# Redesigning a minibinder for a RelE/ParE family toxin

The target is a bacterial type II toxin-antitoxin system toxin of the RelE/ParE family.

Target sequence: MKLVIVPPALAELQDAADHYALQGGIKLGADFVAEFERVANLLLTIPQLGSPAHGARRYFMSKFPYCVIYQVIPDEVRILAVAHQRRRPGYWRGRNTKI

Starting minibinder: DEEEEEEAENFFQLRLLFLRRLLKSAKGGVKAEVEAELKKVEREASANGPNNEAQRLAFQRAYREVVELLEQ

Modelled complex:
Amino acid sequence: MKLVIVPPALAELQDAADHYALQGGIKLGADFVAEFERVANLLLTIPQLGSPAHGARRYFMSKFPYCVIYQVIPDEVRILAVAHQRRRPGYWRGRNTKI
Amino acid sequence: DEEEEEEAENFFQLRLLFLRRLLKSAKGGVKAEVEAELKKVEREASANGPNNEAQRLAFQRAYREVVELLEQ
């Protein structure tokens, strides 16, 4: 089982980490990335842990107001978005066009 | 191969890539904080680090890149 982060999702992860680093210092930005790493590892172990959401799955990060949007395909967890909870649900539609 | 970078990488490189990104943004005065976070990453890798050769090499490469930027 491998992890794939699509380019738009990677950009969102990096932008969120930069936001937290600006707001609360580099440690806070690093902590955001570390929490994403923990969630990603959990999803690789238990891919069905998240809830169905707009043709994908959603898992909320416990320490930050973000969720990880992903899909499970053979031998792969594909991260489609790292979405702030206030973003319009389903805005990631179109990122999962590959099957 | 773009999949190699994402796969080999996942957990042990993302914070290093973040630190690298910070240093390249040319925001002065961040080196000490980056060094502190780099030490945390190194300690964690020593305790629960990469489990295979490809991941270990990717981690070492990313780590070296951050160190090189700090020395500039």

All structures and outcomes described here were computed from models of the binding interface, not measured.

## Trial 1: E37K

The first replacement reversed the charge of binder Glu37, which lay in helix 2 against the target's Lys27 and Ala30. Predicted affinity decreased. The lysine found no lasting partner, and the binder shifted, bringing its Leu70 and Glu71 to the target's Ile26 region while helix 1 lost some contacts. A positive charge may be unwelcome so near target Lys27. The starting sequence remained the working design.

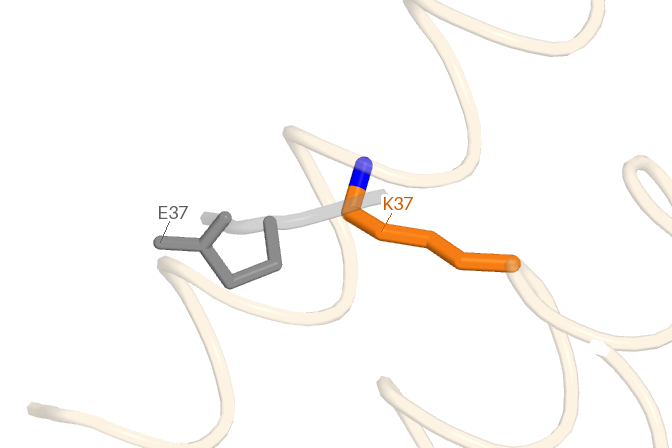
E37K, with the old binder overlaid on the new pose, the old side chain gray and the new orange; target residues, otherwise blue, are too distant to appear. Dashes in these pictures mark polar contacts in a single prediction; some don't hold up in repeat predictions, and the text doesn't count them.

## Trial 2: R21Q/E33A/E37Q

Binder Arg21, in helix 1, formed salt bridges with target Asp15 and Asp18 and a hydrogen bond with Gln14. In helix 2, Glu33 touched target Ile26, and Glu37 touched Lys27 and Ala30. Replacing all three was predicted to impair binding severely, and the set was dropped. The variant could not be placed reliably on the target. Losing the salt bridges plausibly contributed, but this trial could not apportion the blame.

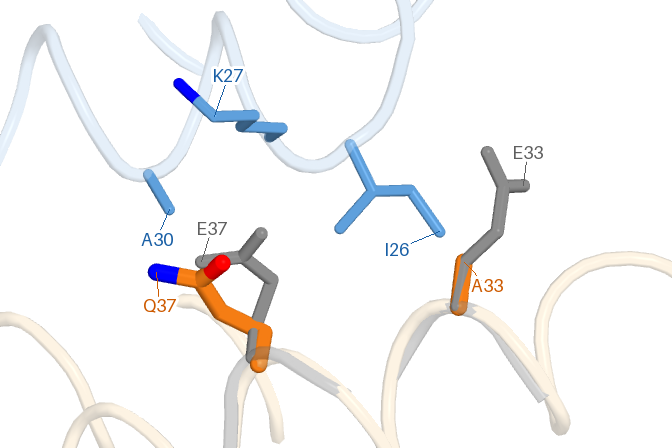
E33A and E37Q, overlaid on the earlier design's pose, with target Ile26, Lys27 and Ala30.

## Trial 3: E33M

Next, binder Glu33 alone was changed, putting methionine beside target Ile26. Predicted affinity fell sharply, so the glutamate stayed. Again there was no trustworthy model of the complex. Methionine might seem a natural neighbor for isoleucine, and the original contact did not explain why it fared so poorly.

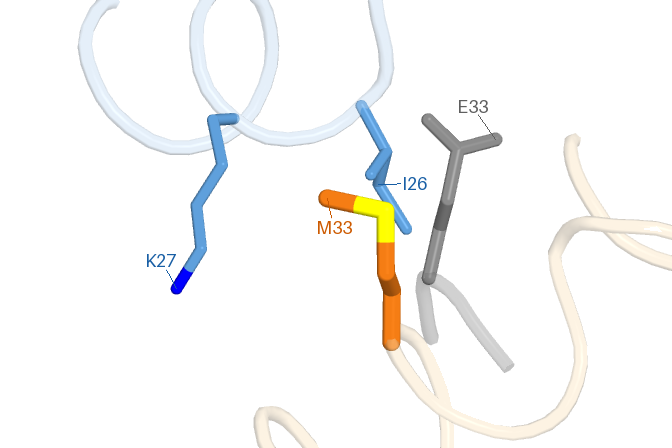
E33M with target Ile26 and Lys27.

## Trial 4: F11L

Binder Phe11, in helix 1, rested against target Glu37, Ala40, Asn41 and Leu44. Leucine here was predicted to improve binding, and F11L entered the working design.

Leu11 kept Glu37 and Ala40 and reached Leu3 on a target strand. Nearby, binder Ala8 met Lys2, while Glu9 touched Ile5 and made a backbone-to-backbone hydrogen bond with Leu3. The smaller side chain probably let this end of the helix settle toward the strand, outweighing what binder Leu14 and Arg15 lost at target Glu37.

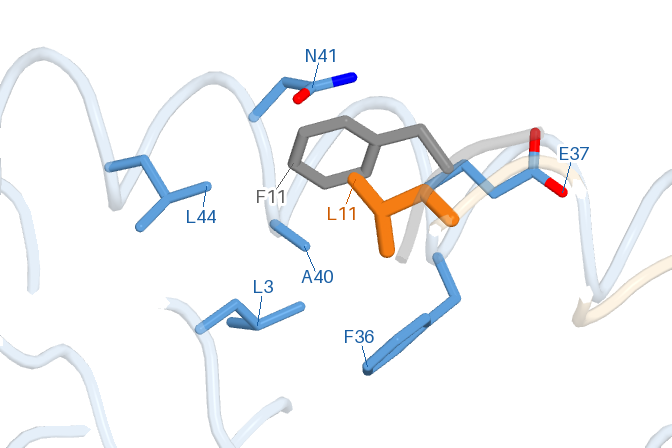
F11L with target Leu3, Phe36, Glu37, Ala40, Asn41 and Leu44.

## Trial 5: L22Q

Farther along helix 1, binder Leu22 touched only target Ile26. With glutamine in its place, predicted affinity increased, and the replacement was carried forward. Gln22 preserved the Ile26 contact and added a hydrogen bond to target Asp18. Glutamine seems suited to this boundary, with methylene groups for the hydrophobic neighbor and an amide for the acidic one.

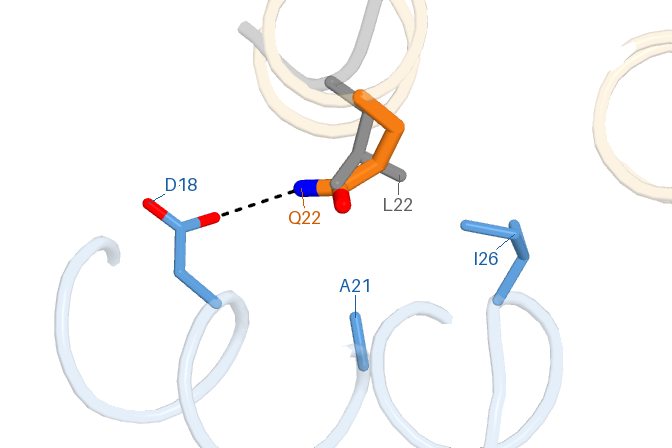
L22Q with target Asp18, Ala21 and Ile26.

## Trial 6: E37Q

Binder Glu37 still lay against target Lys27 and Ala30, with the like charge of Asp31 close by. Neutralizing it was predicted to impair binding greatly, and the working design kept glutamate.

Gln37 had no persistent target contact, and binder Arg15 lost Val33 and Ala34, although other helix 1 residues gained contacts. Since both lysine and glutamine did worse here, attraction to Lys27 may matter more than repulsion from Asp31.

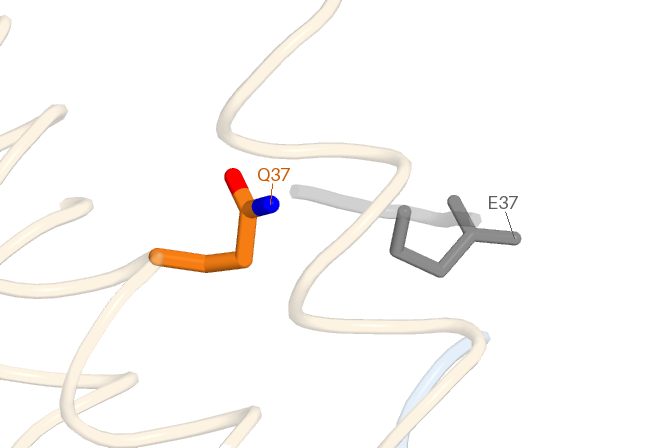
E37Q, with the old binder overlaid on the new pose and no target residue near enough to show.

## Trial 7: E7N

Binder Glu7, early in helix 1, only grazed target Leu3 and Val4. Asparagine left predicted affinity essentially unchanged and was not adopted. It made no consistent contact, and presumably there had been little to lose.

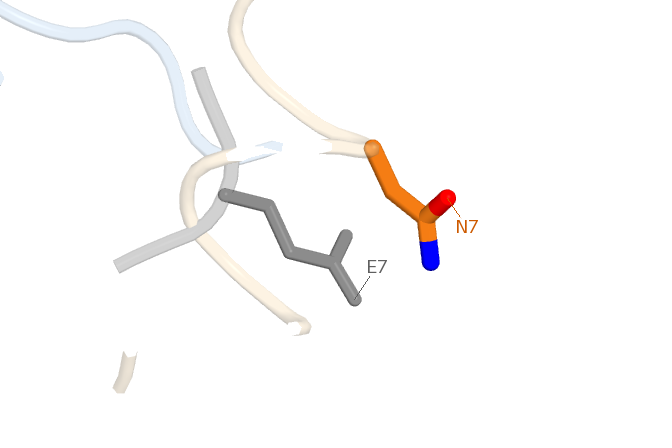
E7N, with the old binder overlaid on the new pose and no target residue within drawing range.

## Trial 8: E3D/N10L/L14I

These replacements all fell in helix 1, where binder Glu3 and Asn10 had no regular partners and Leu14 touched target Leu13 and Phe36. Together they increased predicted affinity, and all three joined the working design.

Asp3 met target Met1 and hydrogen-bonded to its backbone. Leu10 lay against Leu3 and Ile5, while Ile14 touched target Leu10 and Leu13 and made a backbone hydrogen bond with Gln14. Binder Glu7 and Leu17 also gained contacts, as Glu9 let go of the strand. Better coverage of the hydrophobic surface is a reasonable explanation, though no single replacement can be credited.

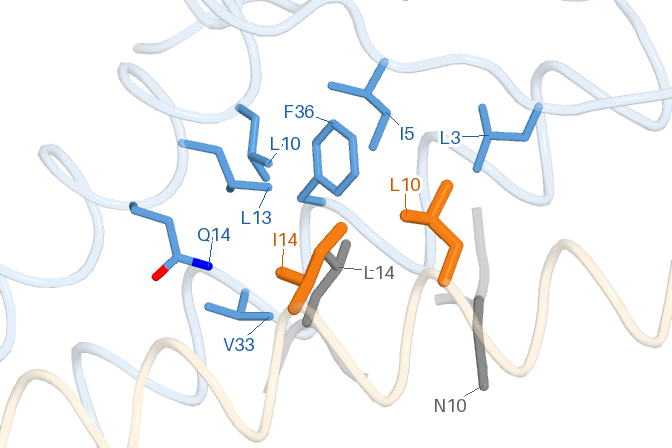
N10L and L14I with target Leu3, Ile5, Leu10, Leu13, Gln14, Val33 and Phe36.

## Trial 9: R15A

Binder Arg15 reached from helix 1 to form a salt bridge with target Glu37. Shortening it to alanine decreased predicted affinity, so arginine was retained. Ala15 merely brushed Val33 and Glu37. Binder Leu11 and Ile14 gained hydrophobic contacts, but Asp3 lost target Met1 and Glu7 lost Leu44. The salt bridge may help position the helix as well as supplying attraction.

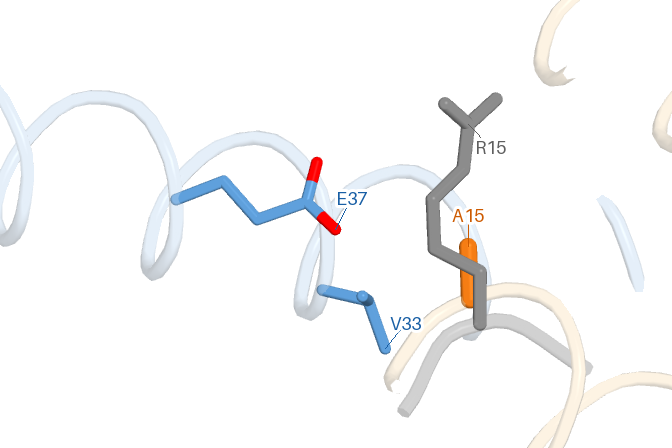
R15A with target Val33 and Glu37.

## Trial 10: E7N

This replacement was tried again in the new setting, where binder Glu7 rested against target Leu3 and Leu44. It made no appreciable difference to predicted binding, and Glu7 stayed.

Asn7 kept those neighbors, added Lys2, and hydrogen-bonded to the backbone of Met1 and Leu3; binder Glu6 also formed a salt bridge with Lys2. Exposed polar bonds may do little more than replace bonds to water, which could explain the lack of gain.

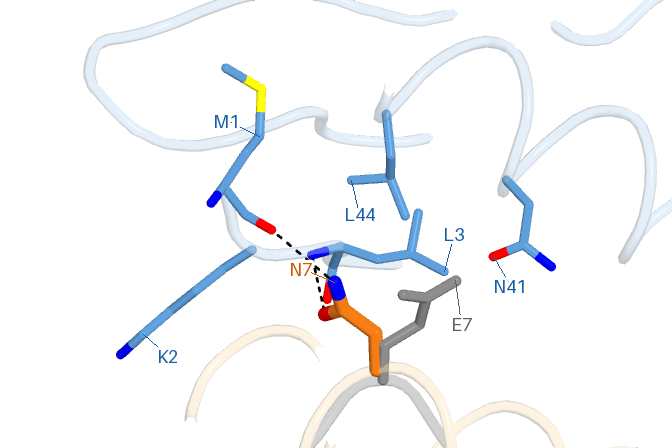
E7N with target Met1, Lys2, Leu3, Asn41 and Leu44.

## Trial 11: L16V

Binder Leu16 sat in helix 1 without any sustained target contact. Valine there produced a large decrease in predicted affinity and was discarded. It did not engage the target either, and binder Leu11 even gained Leu3, so the contacts offered no explanation. Valine is smaller and less comfortable in a helix, and it may have disturbed the binder's own fold.

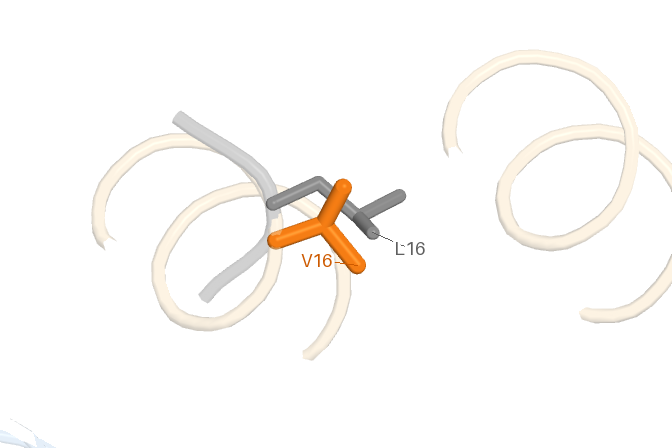
L16V, with no target residue close enough to be included.

## Trial 12: R15A/S46K/Q60R

Here the removal of binder Arg15, the partner of target Glu37, was combined with new positive charges at Ser46 in helix 2 and Gln60 in helix 3, both out of contact with the target. The combination was predicted to impair binding markedly and was set aside.

Ala15 only skimmed target Val33, and neither new basic residue found a partner. Binder Val30 and Glu33 lost Ile26, including Glu33's hydrogen bond to its backbone, while Tyr63 and Val67 of helix 3 met that region instead. The drop exceeded that of R15A alone, suggesting that one or both additions did further harm.

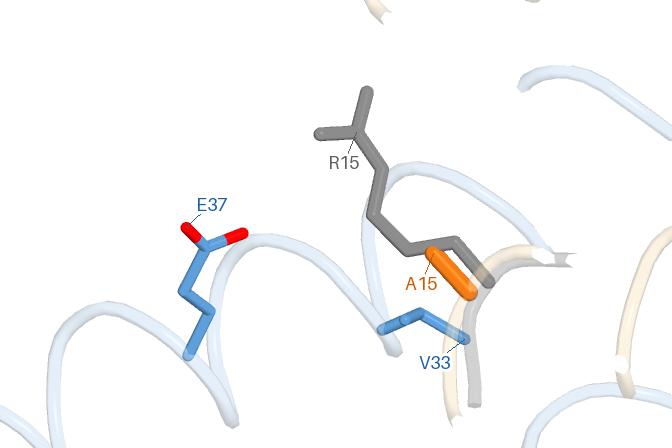
R15A with target Val33 and Glu37.

## Trial 13: E71M

Near the end of helix 3, binder Glu71 had no stable contact with the target. Predicted affinity stayed about level with methionine, and the working design was left alone. Met71 also remained unengaged, as would fit a position outside the interface.

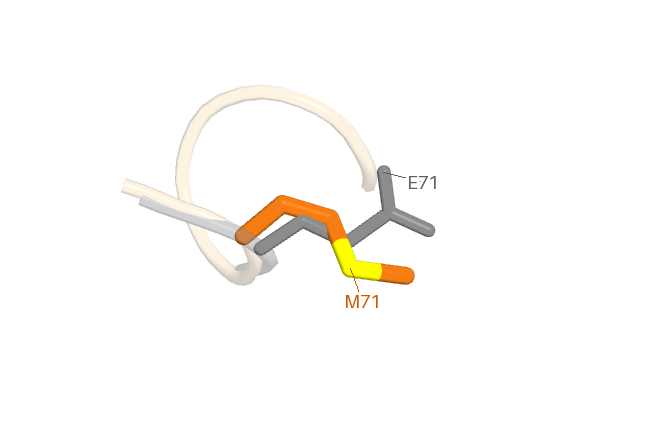
E71M, with no target residue nearby to draw.

## Trial 14: Q22M

Binder Gln22, which hydrogen-bonded to target Asp18 and touched Ile26, was exchanged for methionine. This was predicted to impair binding substantially, and glutamine was kept.

Met22 held Ile26 but lost the hydrogen bond. The binder shifted, with Ile14 gaining target Val33 and Phe36 while Asp3 left Met1 and Glu7 left Leu3. Leucine and methionine had now both fared worse than glutamine, pointing to the polar bond as its likely advantage.

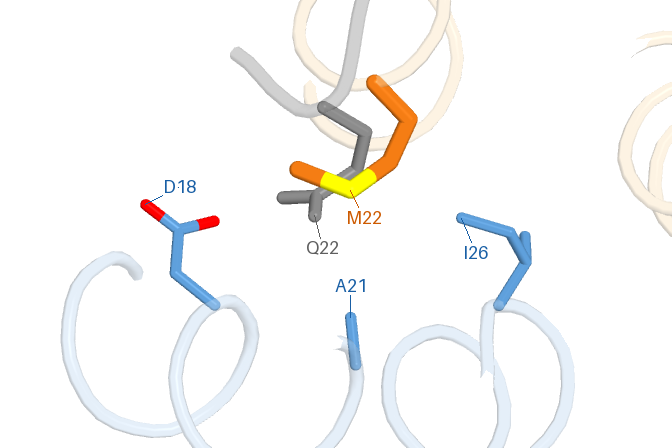
Q22M with target Asp18, Ala21 and Ile26.

## Trial 15: R21D

This replacement reversed the charge of binder Arg21, which lay along target Gln14 and formed salt bridges with Asp15 and Asp18. Predicted affinity decreased steeply, so Arg21 remained. The aspartate held no target contact, and binder Asp3 again lost Met1. A short acidic side chain cannot replace those bridges and was probably repelled by the target's aspartates.

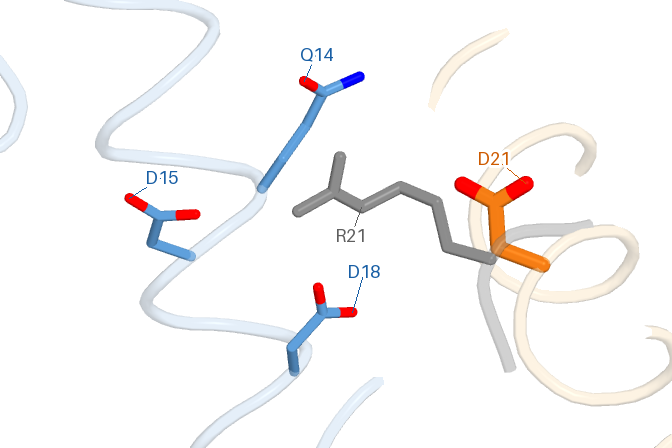
R21D with target Gln14, Asp15 and Asp18.

## Trial 16: F18L

Binder Phe18, in helix 1, nestled among target Ala17, Ala21, Gly29, Ala30 and Val33. Leucine was predicted to impair binding heavily and was not kept. No dependable bound arrangement emerged. These mostly small target residues probably leave a hollow that an aromatic ring fills better than leucine.

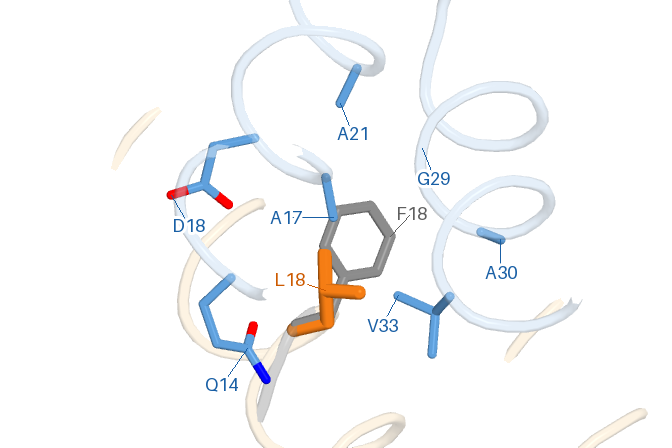
F18L, overlaid on the earlier design's pose, with target residues including Ala17, Ala21, Gly29, Ala30 and Val33.

## The resulting design

The best design was the one reached in trial 8, carrying E3D/N10L/F11L/L14I/L22Q, all in helix 1. Its predicted affinity was far higher than that of the starting sequence, and its interface was modelled with confidence.

Final sequence: DEDEEEEAELLFQIRLLFLRRQLKSAKGGVKAEVEAELKKVEREASANGPNNEAQRLAFQRAYREVVELLEQ

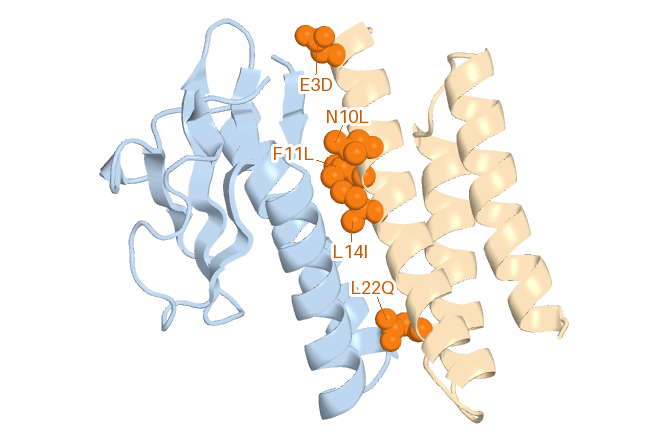
The whole final complex, with the target pale blue, the binder pale orange and side chains that differ from the start as orange spheres.

## What this target wants from a binder

The predictions favored an interface carried mainly by helix 1, with Phe18 among the target's small residues and leucine rather than phenylalanine at binder position 11. Leu10 and Ile14 covered the hydrophobic surface of target Leu3, Ile5, Leu10 and Leu13, and Asp3 reached Met1, although these three replacements were tested only together.

Around that core, the models favored binder Arg15 for target Glu37, Arg21 for Asp15 and Asp18, and a hydrogen-bonding glutamine at position 22 between Asp18 and Ile26. In helix 2, binder Val30, Glu33 and Val34 gathered around target Ile26, and glutamate was preferred at both 33 and 37 over the alternatives tried.

The predictions argued against removing either arginine, shrinking Phe18, using a purely hydrophobic side chain at 22, or giving up those glutamates. Valine at 16 was also costly despite its lack of target contact, whereas the replacements tried at binder positions 7 and 71 made little predicted difference.